Student: This site on a gammaproteobacterial response regulator mixes acidic, hydrophobic and aromatic side chains, many of them on loops. How can a small binder cover the greasy parts while accommodating the charges? Here are the sequences.

Target: MKYLFIDDMPEYLKTHVRTLRKAEHTVELARDIGIGWAKIRTQSTEPFDLAIIDLAMDREIREFDREHEEMGDTLRLHGYGDLPRSGQALGLRLWRLRKEIHQRYCYITNHPQLWLDNLGKGDPEFEGKTLDLLRDVVLDKSDLWSGNIEEKFRVAHQVWEDQHWI

Starting 76-residue minibinder: RRRFRDDDDDVDLDEISDEAIERILRKYRRMLRRYERFLRRHGGGDPAYRQAVAWYRRKIAILRDLADERAAARRR

A model of the two together, with the target as the first chain:
Amino acid sequence: MKYLFIDDMPEYLKTHVRTLRKAEHTVELARDIGIGWAKIRTQSTEPFDLAIIDLAMDREIREFDREHEEMGDTLRLHGYGDLPRSGQALGLRLWRLRKEIHQRYCYITNHPQLWLDNLGKGDPEFEGKTLDLLRDVVLDKSDLWSGNIEEKFRVAHQVWEDQHWI
Amino acid sequence: RRRFRDDDDDVDLDEISDEAIERILRKYRRMLRRYERFLRRHGGGDPAYRQAVAWYRRKIAILRDLADERAAARRR
């Protein structure tokens, strides 16, 4: 498969990338959602099978101001304060464009409880949200290791097909 | 190298640069301040925010110790 990691701390991904490349996957990296979005838009002849988006990127990117504002309003409505949400801004854009761009994605985070509860409250992403479904597309970053990473990403990729999101 | 699944740091610390350590520390300190501010405003009761604060405090301590250890090694 061809993977895109979008993460502002790629130093934490060296083992993940090495493992996937050893298994003969193609892996690209983007340090922020602007670069990630540019890569997704420009690779129409060799698209990424899955974009893996870190949720805990705290730098807002002006190109995504609308997404940042909309998510902030949703979080405040449900009593979750000012969470860093740069990754989710890209996910929200990809979700809204899913029938046009067909880009499958999942999230990774070190704090899944903060984000799973949030995504289940007024967020439009991942139609048909059950807890089990969300666990397949919002992955615990600390639970990813050489023995499970391929299976976790295969499942996240397959969920998009099974749920008919594209 | 082999890591247990509940090891929440999958970074090879011998490979991480001094510049990356400092960048990560700056980000983690910003994140910690944000979550601590939330807990103060909301009475400190949210268990998910408490877990995040504890996580960031632990990671900051580990990385600070690593940075100090590398600085000491450079002086030798």

Tutor: The binder approaches it with two helices and an N-terminal loop. All the structures and binding effects we discuss are computed, and none is measured. Each variant is made from the best design so far and compared with it.

Student: What impact do V11Y and A20Y together have on binding strength?

Tutor: Predicted binding strength falls sharply. The binder's loop residue Val11 rests against target Tyr12, and Ala20 in helix 1 against target Glu11. With both tyrosines, no reliable pose emerges. The rings may be too bulky, but either mutation could be responsible.

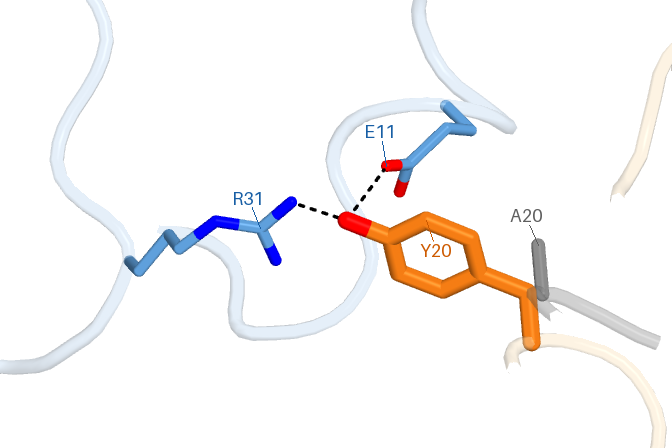
A20Y near target Glu11 and Arg31, with the old side chain gray, the new one orange and target residues blue. Each close-up shows one of several predicted models, with close polar atoms joined by dashes; only those that persist from model to model count as bonds in the text.

Student: Does Y49D weaken or strengthen the association?

Tutor: It weakens it greatly in the prediction. Tyr49, in helix 2, lies against the target's Tyr80, Leu83 and Leu114, whereas aspartate only grazes Leu114. The binder's Phe38 picks up Leu83, but the likely problem remains: a short, negative side chain leaves this patch poorly covered, close to the target's acidic Asp82.

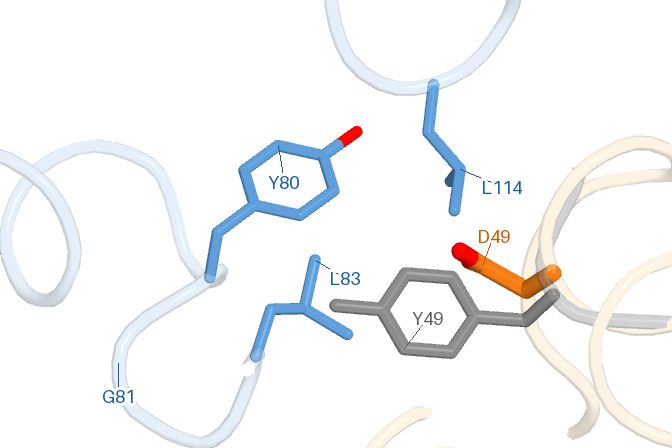
Y49D with target Tyr80, Gly81, Leu83 and Leu114.

Student: Do I16R and M31E make a better or a worse binder?

Tutor: A much worse one, as modelled. The binder's loop residue Ile16 contacts target Glu11, and Met31 in helix 1 sits against target Asp58 and Pro84. The variant has no trustworthy pose. Glutamate might be repelled by Asp58, though its effect can't be separated from the arginine's.

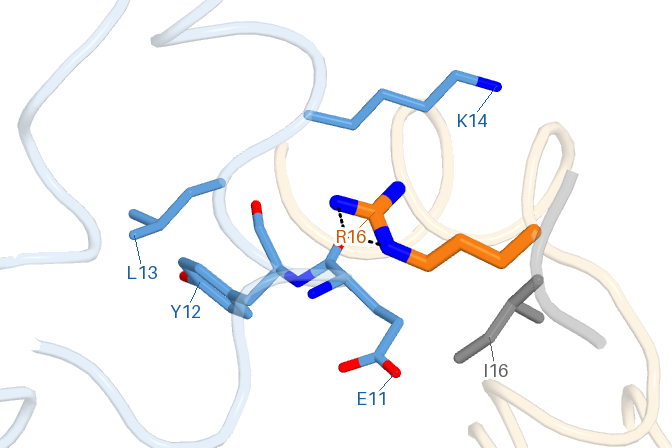
I16R with target Glu11, Tyr12, Leu13 and Lys14.

Student: How do D10S and R34L affect binding strength?

Tutor: It is predicted to drop steeply. In the binder's loop, Asp10 just brushes target Thr15 and Leu144, while Ser10 makes a backbone hydrogen bond to Thr15. In helix 1, Leu34 keeps the contact Arg34 has with target Pro84, and His42 gains a hydrogen bond to the target's Gly79 backbone. These contacts don't explain the loss.

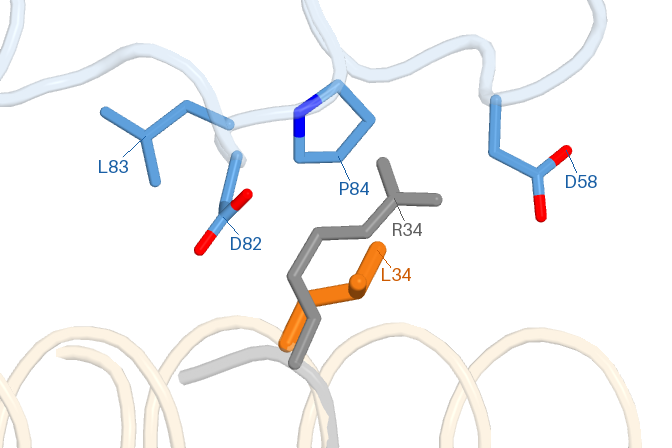
R34L with target Asp58, Asp82, Leu83 and Pro84.

Student: Is the association weaker or stronger with K27H and Y56L?

Tutor: Far weaker, by prediction, with no dependable pose. Lys27 in helix 1 lies along the target's Asp8, Met9 and Asp58, forming a salt bridge to Asp8 and a hydrogen bond to the Ala56 backbone. Histidine is shorter and mostly neutral, so probably can't do the same. But helix 2 also gives up Tyr56, which touches target His111, so the cause is unresolved.

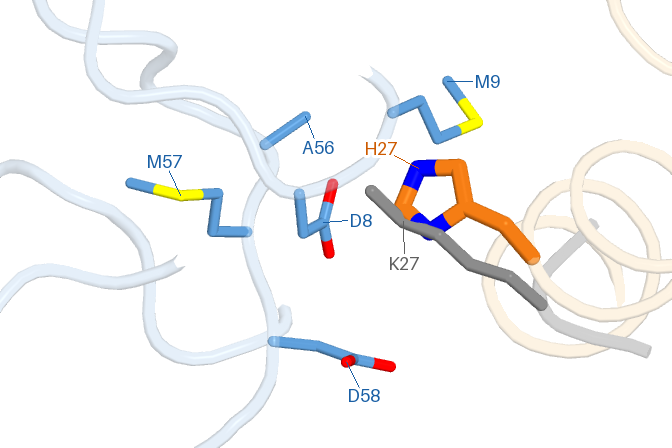
K27H with target Asp8, Met9, Ala56, Met57 and Asp58.

Student: Would I24E with L63P give a better or a worse binder?

Tutor: The prediction is a far worse binder, without a convincing pose. Ile24 in helix 1 covers target Met9 and Tyr12, and Leu63 in helix 2 only skims Tyr12. Glutamate brings charge to a greasy contact, and proline tends to break helices. Either could do the damage.

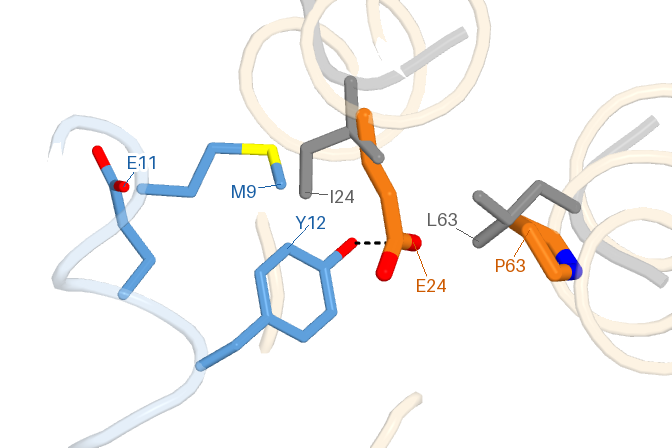
I24E and L63P with target Met9, Glu11 and Tyr12.

Student: What do K27F and A52T do to binding strength?

Tutor: Computed strength decreases greatly, and the pose is again uncertain. Phenylalanine cannot supply the binder lysine's salt bridge or side-chain hydrogen bond. Ala52, in helix 2 against target His111, meanwhile becomes a branched residue less suited to helices. Both Lys27 replacements fare badly, but neither comes alone.

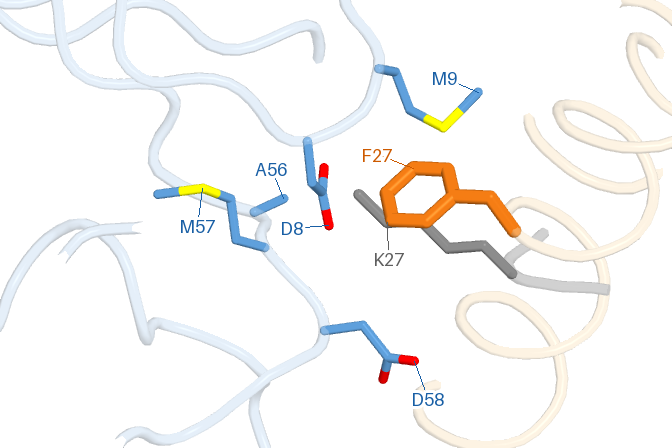
K27F with target Asp8, Met9, Ala56, Met57 and Asp58.

Student: Does A48F loosen or tighten the association?

Tutor: It is expected to loosen it severely. Ala48 in helix 2 sits against target Gln113 and Leu114, and with phenylalanine there the complex can't be placed with confidence. I would infer that a large, rigid ring doesn't fit.

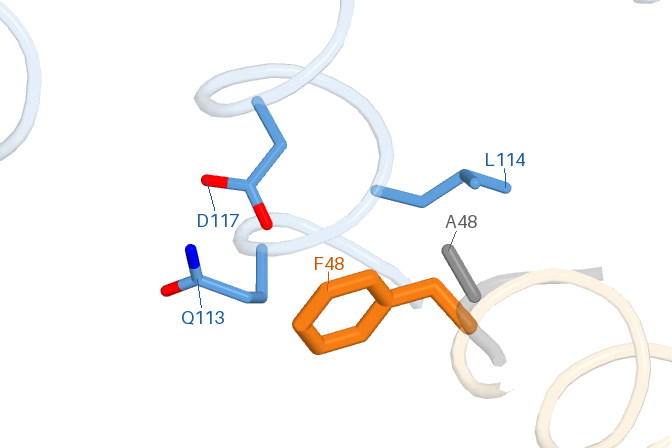
A48F with target Gln113, Leu114 and Asp117.

Student: Is the binder better or worse with R5Q and A52Q?

Tutor: Worse, in the model. The binder's loop position 5 has no consistent target contact either way. Gln52 keeps alanine's contact with target His111, hydrogen-bonds to it and reaches Leu114, and binder Arg34 gains a bond to the target's Asp82 backbone. However, the binder's Tyr35 loses Leu114 and its Tyr56 loses His111. Glutamine may crowd these neighbours, though R5Q could contribute.

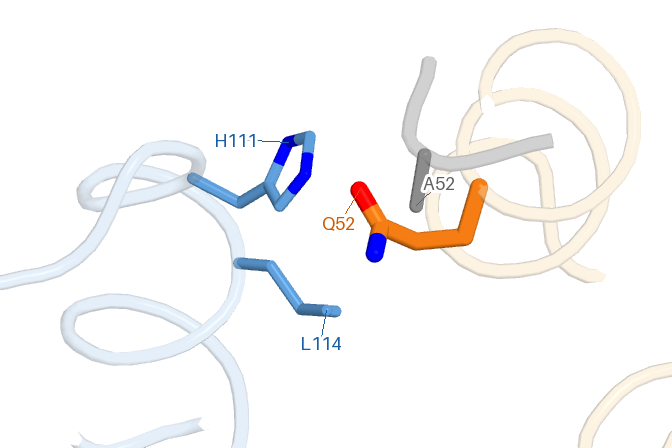
A52Q with target His111 and Leu114.

Student: What is the impact of Y49R on binding strength?

Tutor: Predicted binding strength increases. Arginine gives up tyrosine's contacts with target Tyr80 and Leu83 but keeps Leu114, adding a salt bridge to Asp82 and a hydrogen bond to the Gly79 backbone. The binder's Arg34 and Tyr35 also engage Asp82. A long, positive side chain seems to serve both the greasy and acidic parts, as aspartate could not. This becomes the best design so far.

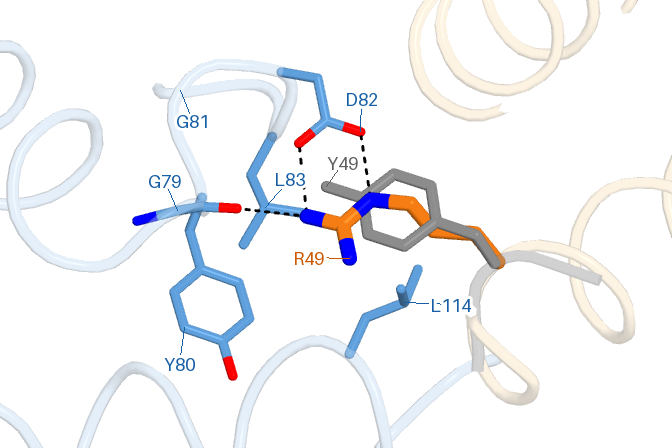
Y49R with target Gly79, Tyr80, Gly81, Asp82, Leu83 and Leu114.

Student: Does A48L weaken or strengthen the association?

Tutor: Neither, according to the prediction. Leucine touches target Gln113 and Leu114, just as alanine does. It may adapt where phenylalanine's ring could not, although that variant still had Tyr49. The binder keeps Ala48.

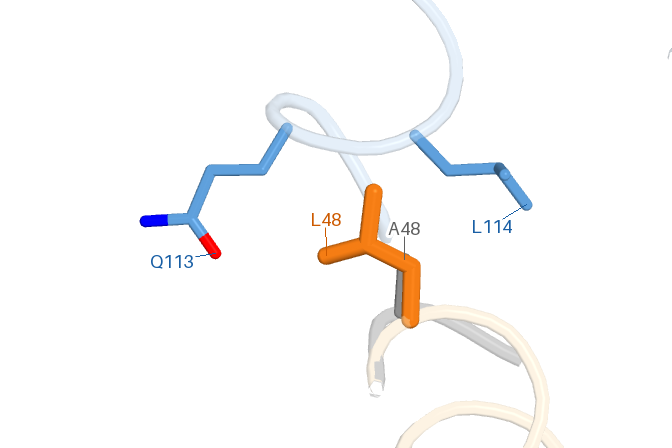
A48L with target Gln113 and Leu114.

Student: Does Y56L alone make a better or a worse binder?

Tutor: A far worse predicted binder. Tyr56 lies against target His111, while leucine makes no lasting target contact, probably lacking the reach and flat face needed. This mutation could therefore account for the earlier K27H and Y56L result, so that pair says little about Lys27.

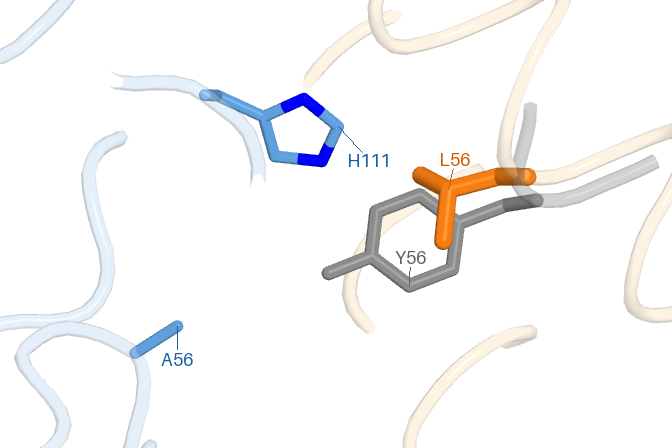
Y56L with target Ala56 and His111.

Student: How does binding strength respond to Y28I and W55N?

Tutor: It falls heavily in the model, and no credible pose remains. Tyr28 in helix 1 contacts target Met9 and Tyr12 in this design, and Trp55 in helix 2 covers target Asn110 and His111. Removing both rings plausibly costs too much packing, but their shares are unknown.

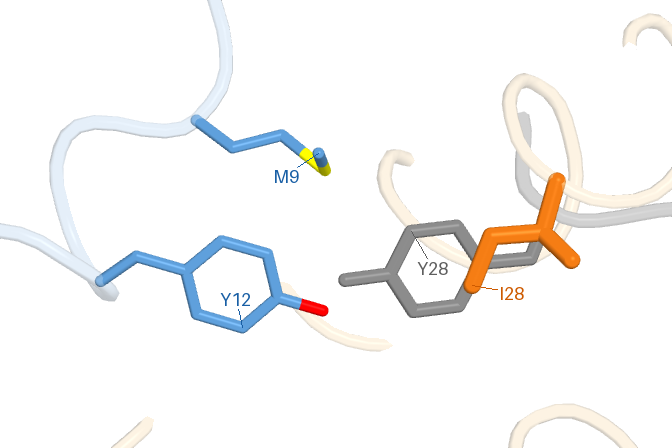
Y28I with target Met9 and Tyr12.

Student: Do R23W and R49F weaken or strengthen the association?

Tutor: They are predicted to weaken it. In helix 1, Trp23 trades arginine's salt bridge with target Glu11 for packing against target Asp8. Phe49 recovers target Tyr80 and Leu83 but loses the bonds to Asp82 and Gly79, and binder Arg34 and Tyr35 release Asp82 too. New contacts elsewhere, including binder Arg5 with target Asp143, don't compensate. That fits a preference for Arg49, though R23W may also cost something.

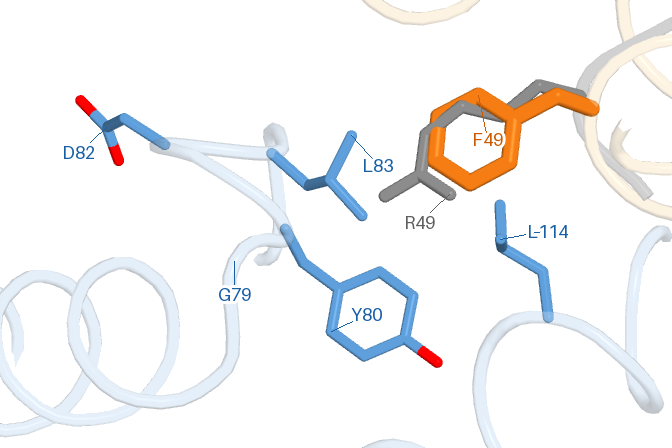
R49F with target Gly79, Tyr80, Asp82, Leu83 and Leu114.

Student: And D8E with D9N: a better or a worse binder?

Tutor: A better one, as computed. Neither aspartate in the binder's loop holds a steady target contact. Now Glu8 touches target Ser142, while Asn9 rests on target Tyr12 and hydrogen-bonds to Asn110. Further along the binder's loop, Asp10 makes a backbone hydrogen bond to Thr15, Leu13 meets Tyr12, and Glu15 switches its salt bridge from target Lys14 to Arg18. The loop seems to settle onto the target, though neither mutation can take sole credit. Both join Y49R in the best design so far.

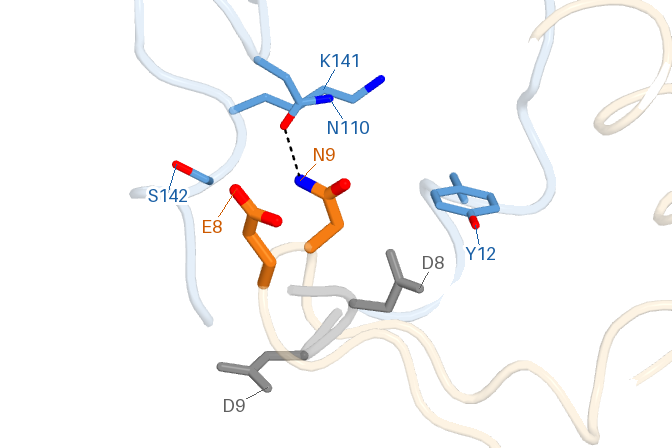
D9N and D8E with target Tyr12, Asn110, Lys141 and Ser142, the old binder overlaid on the new pose.

Student: What effect does Y28F have on binding strength?

Tutor: Predicted strength is essentially unaffected. Phenylalanine keeps tyrosine's contact with target Met9 and adds Tyr12. The binder's Asp6 gains a hydrogen bond to Tyr12, while its Glu8 loses Ser142. The hydroxyl appears dispensable, but Tyr28 stays.

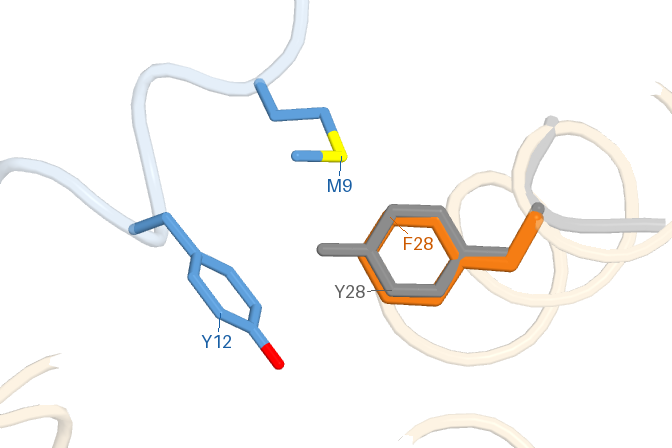
Y28F with target Met9 and Tyr12.

Student: Which design is best overall?

Tutor: The one carrying D8E, D9N and Y49R. It is predicted to bind far better than the start, with a confidently modelled interface.

Its sequence is: RRRFRDDENDVDLDEISDEAIERILRKYRRMLRRYERFLRRHGGGDPARRQAVAWYRRKIAILRDLADERAAARRR

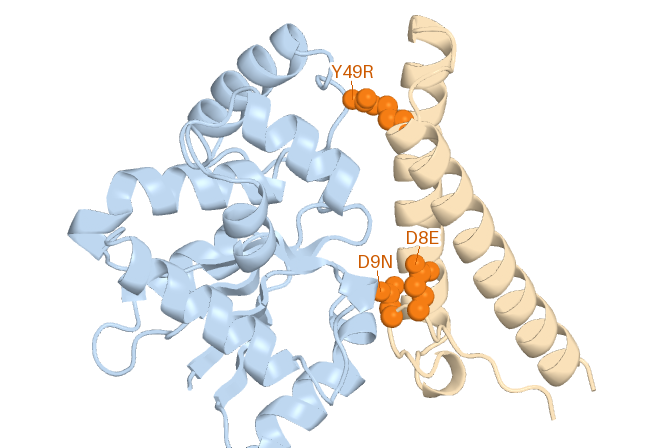
The final complex, with the target pale blue, the binder pale orange and side chains that differ from the start as orange spheres.

Student: So what does this target want from a binder?

Tutor: The predictions favor a long, positive side chain at binder position 49, reaching target Asp82 and Gly79, and tyrosine over leucine at 56, against His111. They also favor Glu8 with Asn9, bringing the loop against the target's Tyr12, Asn110 and Ser142.

The modelled interface further pairs the binder's Arg23, Lys27 and Arg30 with the target's Glu11, Asp8 and Asp58. Packing comes from binder Ile24 and an aromatic at 28 on Met9, Met31 on Pro84, Tyr35 on Leu83 and Leu114, and Trp55 on Asn110 and His111. These look worth keeping, though their individual contributions are not established.

The predictions argue against aspartate at 49 and phenylalanine at 48. Less certainly, since those mutations come in pairs, they discourage enlarging Ala20 or Ala52, putting acids at 24 or 31, and placing proline in helix 2.